Side-chain substitutions in a nanobody directed at a Stenotrophomonas protein

A glutamate on a β-strand, with an arginine two positions along and a helix nearby, marks the site studied here on the sigma 54 modulation protein / S30EA ribosomal protein of Stenotrophomonas. The binder is a nanobody (VHH), and residues are numbered sequentially along each chain shown. All structures and effects described are computed predictions, which real binding may not follow.

The target, possibly a single domain of the protein: MSTSRLPRIVGFDVPRLHQQVDATADEAITALLDQAPDEQWTGRFLQHCATLASQLSLAEVRVEGTRIAFHGSIADARALADAVIALVNRLNDQLMQEGNQLAGEE

The starting nanobody: QVQLVESGGGLVQAGGSLRLSCAASGRTSIIFGMGWFRQAPGKEREFVAAIFRYVDITYYADSVKGRFTISRDNAKNTVYLQMNSLKPEDTAVYYCAATRSLLLGGLRESSVDYWGQGTQVTVSS

Predicted starting complex, target first:
């Protein structure tokens, strides 16, 4: 399968701190993708992300268009971003290996 | 655009069983989780159960654990709520709910993107 269809993180959008935000306020950190992922990618990402979300106390993860929003009481946005980058890279490597095996058999 | 249609509600004696179905149609590929809420007369709508596709996670309200089972038929884009050992306290309008999000700890109303019209369940004593 073509590697050009694998989404890549091009940045993160971290909302400005709201001076009046209380401890229960919903925070969203958004990963920005260069393209909208397909259903296979989305399903695999969310399967892996369930473990990550538990470890980082995330309440909600939403994939929509070219954006992945992470909601919850996020104590360390950098740790979240690093973990998400690592996850996306591992997932894309897995999918590339699967595609290369199919192409090698031709 | 997603539409949810519930079925299976009705009148049942205490101790009995009922199975609710919720069929999703339209752009269902964007639905990650589905579940059920219920609202008894004079009460706030409350979470009952939820199931999320692509992960093996289900959630239940404490009041229904061990009696209700949520399940999913991905080919039909349908979720089911098997309700056993029904009690008069289970009498409510049951609403199907769908979300585009992965949620931990259950399905919150604020994260519901689509609602069904509801189906009445009445448990007589």
């Amino acid at each position: 399968m073509s590697t050009s269809r694998l989404p890549r993180i091009v940045g993160f959008d971290v909302p400005r701190l709201h001076q009046q935000v209380d401890a229960t306020a919903d925070e969203a950190i958004t990963a920005l993708l260069d393209q909208a992922p397909d259903e296979q990618w989305t399903g695999r990402f969310l399967q892996h992300c369930a473990t990550l979300a538990s470890q980082l106390s995330l309440a909600e993860v939403r994939v929509e268009g070219t954006r992945i929003a992470f909601h919850g009481s996020i104590a360390d946005a950098r740790a979240l971003a690093d973990a998400v980058i690592a996850l996306v890279n591992r997932l894309n490597d897995q999918l590339m290996q699967e595609g290369n095996q199919l192409a090698g058999e031709e | 655009q997603v539409q949810l249609v519930e079925s299976g509600g009705g009148l049942v004696q205490a101790g009995g069983s009922l199975r609710l179905s919720c069929a999703a149609s339209g752009r269902t590929s964007i639905i990650f989780g589905m579940g059920w809420f219920r609202q008894a007369p004079g009460k706030e709508r409350e979470f009952v159960a939820a199931i999320f596709r692509y992960v093996d996670i289900t959630y239940y309200a404490d009041s229904v654990k061990g009696r209700f089972t949520i399940s999913r038929d991905n080919a039909k884009n349908t979720v089911y709520l098997q309700m056993n050992s029904l009690k008069p306290e289970d009498t409510a309008v049951y609403y199907c709910a769908a979300t585009r999000s992965l949620l931990l700890g259950g399905l919150r109303e604020s994260s519901v993107d689509y609602w069904g019209q509801g189906t009445q369940v009445t448990v007589s004593s």

In the starting model this glutamate, E60, meets S101, L103, R108 and S111 of the binder's CDR3 loop, while CDR1 and CDR2 lie against the helix. Each design is made from, and compared with, the current lead, initially the starting nanobody.

The first design combines S29->I in CDR1 with S111->T in CDR3, and ranks far lower. The serines hydrogen-bond to the target's E39 and E60, respectively, whereas the variant cannot be placed reliably. Isoleucine has no hydroxyl to offer a carboxylate, and threonine adds a methyl beside its own, so either could be responsible.

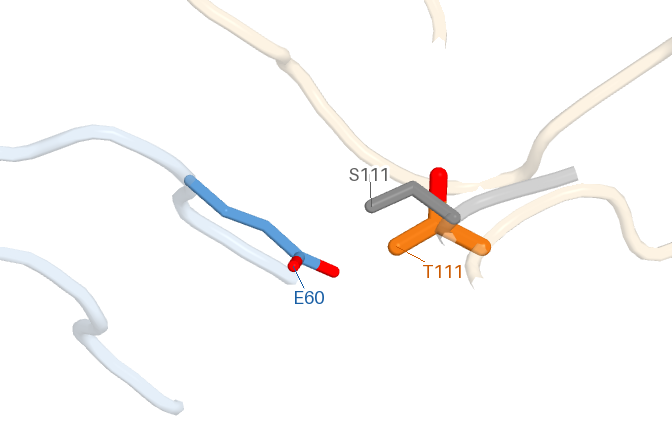
S111->T is shown with target E60; in the close-ups, old side chains are gray, new ones orange and target residues blue. Here and below, any dashes link polar atoms that lie close in one sampled model; the text counts only contacts that most of the models share.

Pairing F32->Y in CDR1 with L102->Y in CDR3 is predicted to impair binding. In the current lead, F32 rests on the target's L46, and L102 lies against its A50 and V61, sharing a backbone hydrogen bond with V61. No dependable pose emerges for the variant. Larger, more polar side chains may suit this nonpolar surface poorly, though their effects cannot be separated here.

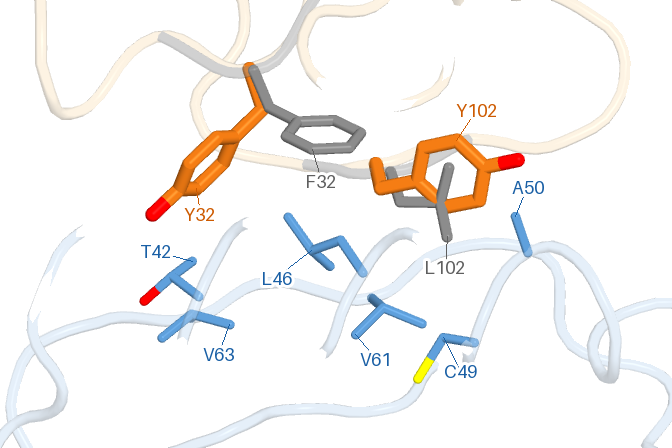
L102->Y and F32->Y are shown among target T42, L46, C49, A50, V61 and V63.

With L104->I in CDR3, computed binding is essentially unchanged. Isoleucine keeps the contact with the target's A53 and the backbone hydrogen bond to A59, while its packing moves from S54 to A59. Elsewhere, binder L102 reaches target C49, and binder R108 hydrogen-bonds to the A59 backbone. These adjustments bring no clear advantage, and leucine stays.

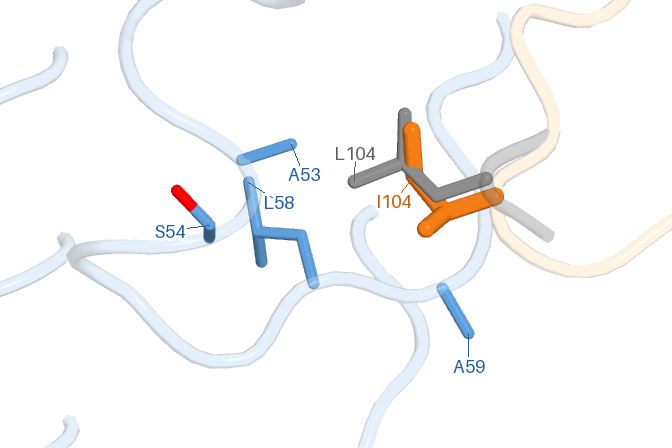
L104->I is shown beside target A53, S54, L58 and A59.

Y54->M in CDR2, made together with S111->I, is expected to hurt considerably. The binder's Y54 lies across G43 and Q47 of the target helix, with a backbone hydrogen bond to Q47, and its S111 bonds to target E60. The variant has no trustworthy pose. It gives up both a flat ring and a hydroxyl partner for the glutamate, and either loss might matter.

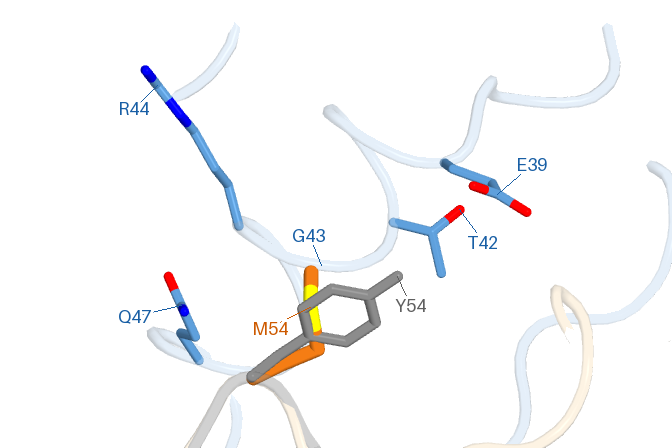
Y54->M is laid onto the earlier design's pose, near target E39, T42, G43, R44 and Q47.

The substitution L104->F is predicted to improve binding. Leucine touches the target's A53 and S54, whereas phenylalanine reaches A50, A53, L58 and A59 and preserves the backbone hydrogen bond to A59. The broad ring probably fills the nonpolar space between helix and strand better than leucine or isoleucine can. Although binder L102 loses its packing against target V61, this design becomes the current lead.

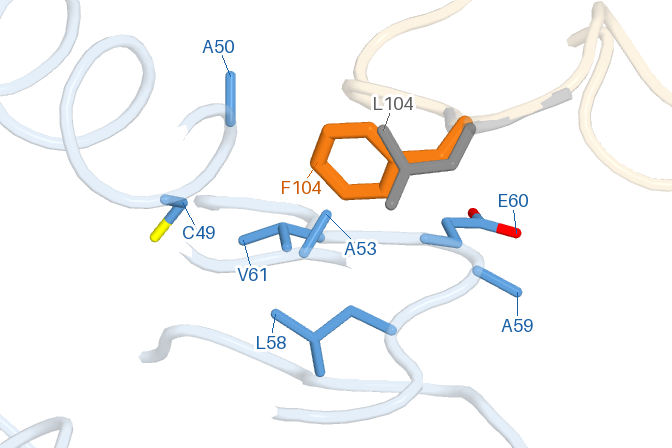
L104->F is shown with target C49, A50, A53 and L58 through V61.

Computed binding goes down sharply with S101->L and D113->A, both in CDR3. S101 sits against the target's E60 and R62 and hydrogen-bonds to both, while D113 forms a salt bridge with R62. Neither new side chain can make such bonds, and the variant's placement is uncertain. The charged strand seems to need polar partners, but the cost cannot be assigned to one substitution.

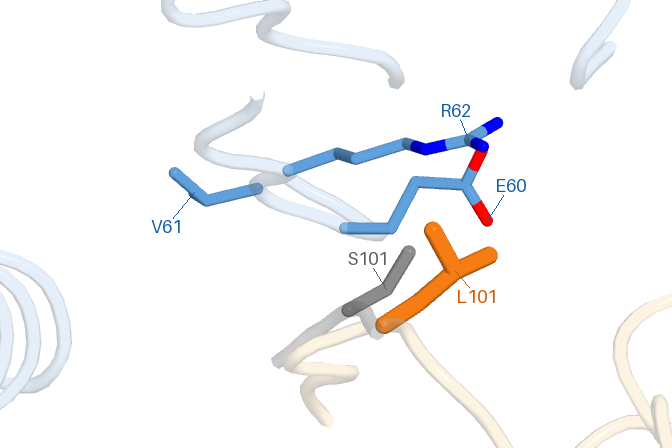
S101->L is shown against target E60, V61 and R62.

For R100->T in CDR3, the predicted effect is strongly negative. Arginine forms a salt bridge with the target's E64 but also brings its positive charge close to the target's R62. Threonine replaces both interactions with a hydrogen bond to R62. Removing the like charge is evidently not enough, and a short, branched side chain may fit this position poorly.

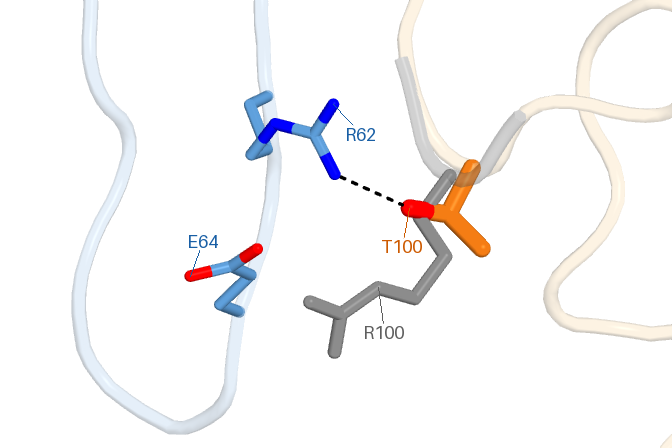
R100->T is shown with target R62 and E64.

A design carrying F52->Y and I57->T, both in CDR2, ranks much higher. Position 52 has no persistent contact with the target before or after, and threonine gives up the marginal contact of I57 with target A50. The one gain is indirect, as binder Y54 now also leans on target L46. The more polar pair may help position CDR2, but the contacts do not explain so large an effect or show which substitution causes it. Both pass into the current lead.

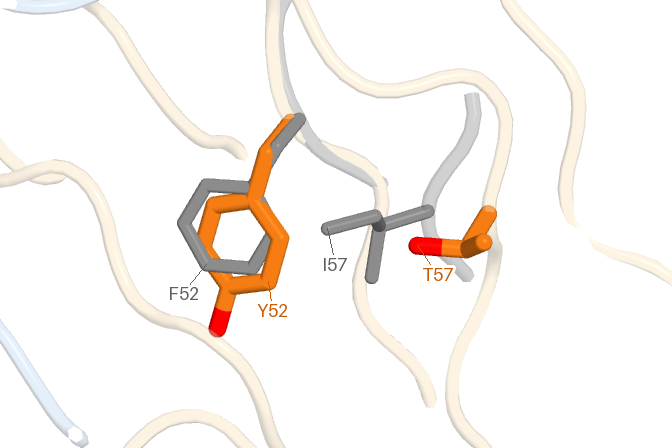
I57->T and F52->Y are shown with the old binder laid onto the new pose and no target residue close enough to draw.

Y54->P is expected to hurt binding. Tyrosine now spans G43, L46 and Q47 on the target helix, and proline retains only Q47. A helical glycine leaves a flat patch that an aromatic ring can cover, so the loss plausibly reflects reduced coverage, perhaps along with proline's constraint on the backbone.

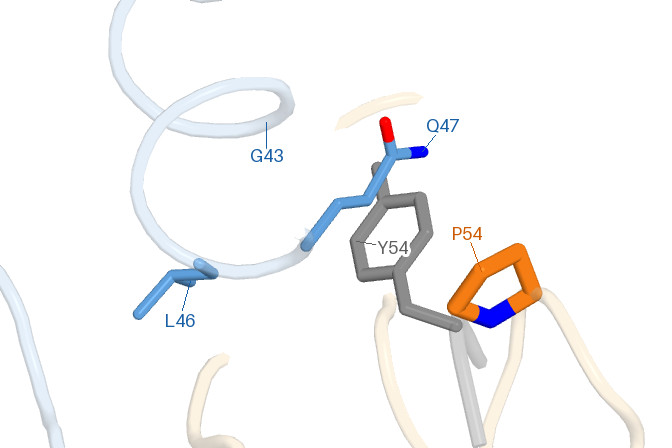
Y54->P is shown beside target G43, L46 and Q47.

The design with R100->Y ranks lower than the current lead. Tyrosine lies against the target's R62, as arginine does, but has neither the like charge nor the salt bridge to E64. Contact with R62 thus appears insufficient in itself, and the position may prefer a flexible or positively charged side chain.

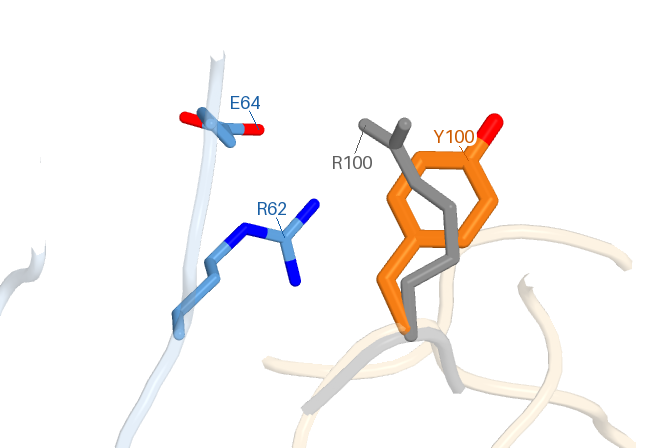
R100->Y is shown near target R62 and E64.

T99->L, also in CDR3, is predicted to impair binding severely. Threonine only grazes the target's R62, and leucine makes no lasting contact, so the interface offers little explanation. The small polar residue may instead support the shape of the loop.

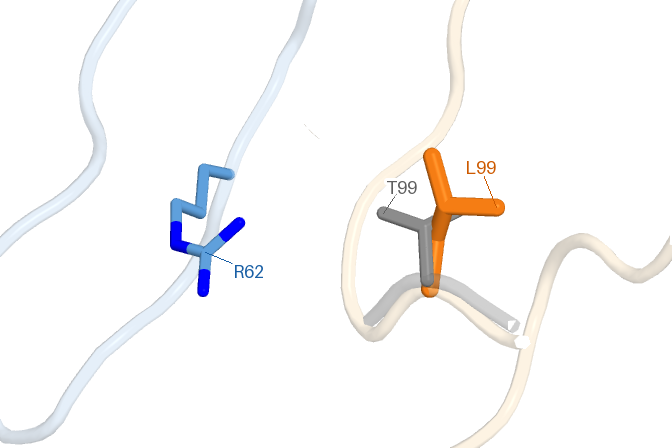
T99->L is shown with target R62.

When L102->Y is made alone, computed binding goes down steeply. Tyrosine keeps leucine's contact with the target's L46 and its backbone hydrogen bond to V61, but binder Y54 loses its own contact with L46. Since both binder positions converge on that residue, the larger ring may crowd the place where CDR2 and CDR3 meet the helix.

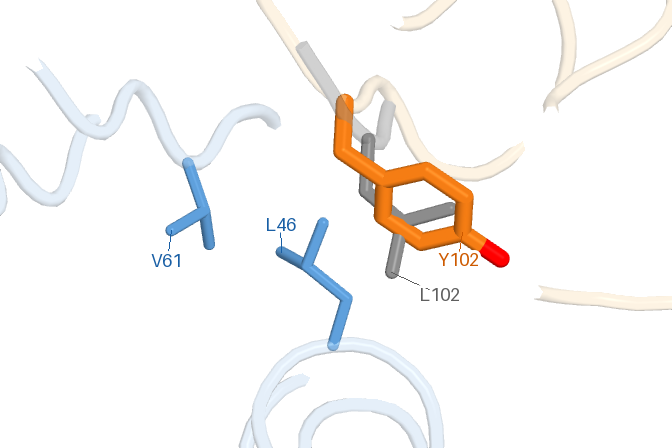
L102->Y is shown with target L46 and V61.

At the same position, L102->V has a roughly neutral predicted effect. Valine also touches the target's L46 and holds the backbone bond to V61, with no contact lost elsewhere. A modest aliphatic side chain therefore seems sufficient, since the hydrogen bond uses only main-chain atoms. The current lead keeps its leucine.

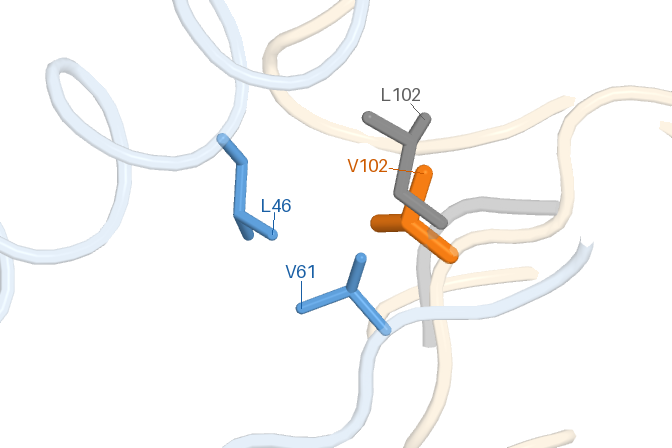
L102->V is shown beside target L46 and V61.

Together, R100->F and S111->P rank far lower. Phenylalanine loses arginine's salt bridge to the target's E64 and only brushes R62. Proline cannot supply serine's hydrogen bond to target E60, and merely skims E60 and R62. The binder also shifts on the target, and its Y54 comes away from L46. Either substitution could be disturbing how CDR3 sits on the strand.

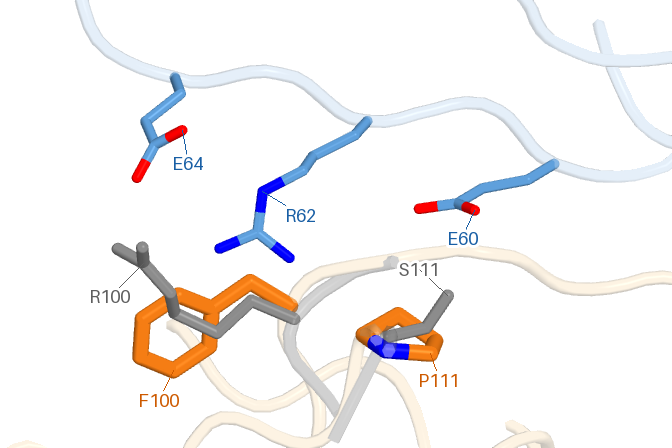
R100->F and S111->P are shown with target E60, R62 and E64.

The predicted effect of R108->L in CDR3 is large and negative. Arginine forms a salt bridge with the target's E60, whereas leucine finds no stable partner on the target. Because this substitution comes alone, it suggests that the charge pair matters even when serine hydroxyls are available to the same glutamate.

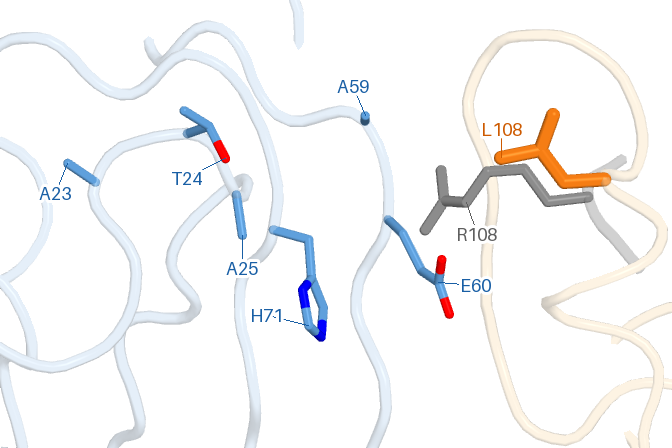
R108->L is shown among target A23, T24, A25, A59, E60 and H71.

G33->A in CDR1 is expected to hurt greatly. Glycine makes no sustained contact with the target and the variant yields no reliable pose, so the contacts leave this result unexplained. The binder may lack room for a methyl here, or need a backbone conformation that glycine adopts more easily.

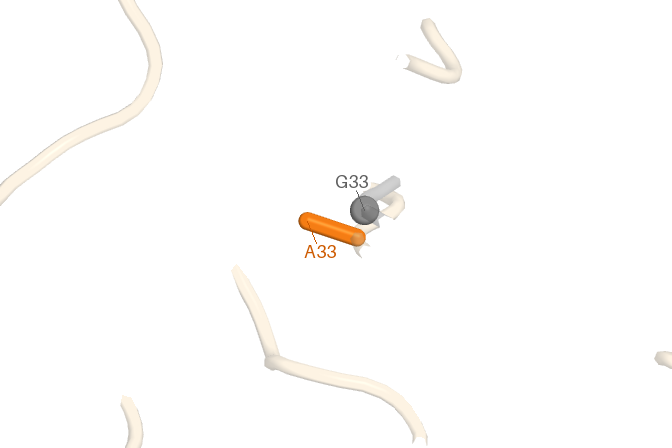
G33->A is shown with no target residue near enough to draw.

With R100->K, computed binding goes up. Lysine still lies against the target's R62, with their like charges close, and it lacks arginine's salt bridge to E64. That bridge therefore appears dispensable, and its loss alone cannot account for the threonine and tyrosine results. A long, flexible, positive side chain is the preference most consistent with all the variants here, although the contacts do not reveal why lysine surpasses arginine. The substitution is kept.

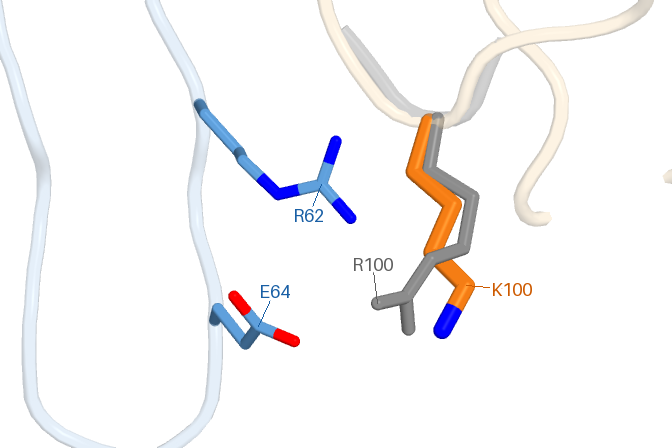
R100->K is shown alongside target R62 and E64.

The best design overall thus carries F52->Y, I57->T, R100->K and L104->F. It ranks far higher than the starting nanobody, and its interface is predicted with confidence.

Its sequence: QVQLVESGGGLVQAGGSLRLSCAASGRTSIIFGMGWFRQAPGKEREFVAAIYRYVDTTYYADSVKGRFTISRDNAKNTVYLQMNSLKPEDTAVYYCAATKSLLFGGLRESSVDYWGQGTQVTVSS

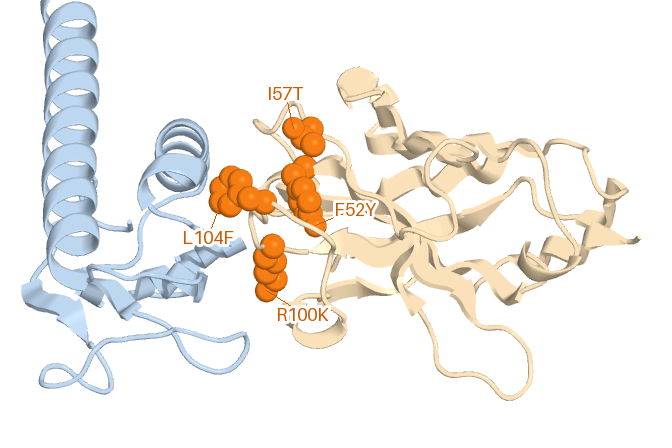
The whole final complex is shown with the target pale blue, the binder pale orange and the side chains that differ from the start as orange spheres.

The predictions favor a binder whose CDR3 pairs with the target strand, through backbone hydrogen bonds from positions 102 and 104 to V61 and A59, and answers that strand's charges. Target E60 takes a salt bridge from R108, hydrogen bonds from S101 and S111, and packing from L103, while target R62 pairs with S101 and D113. Of these partners only R108 is tested alone. At binder position 100, lysine is preferred to arginine, and both to the uncharged residues tried.

Toward the helix, the favored side chains are phenylalanine at 104 against target A50, A53, L58 and A59, leucine or valine at 102 against L46, and tyrosine at 54 across G43, L46 and Q47. In the final model, binder F32 also covers the helix, and R27 and S29 engage target E39. Away from direct contact, the predictions favor the binder's Y52 and T57 as a pair, with G33 and T99 retained. They argue against stripping polar partners from E60 and R62, placing a large ring at 102 or proline at 54, and assuming that a residue with little target contact is free to change.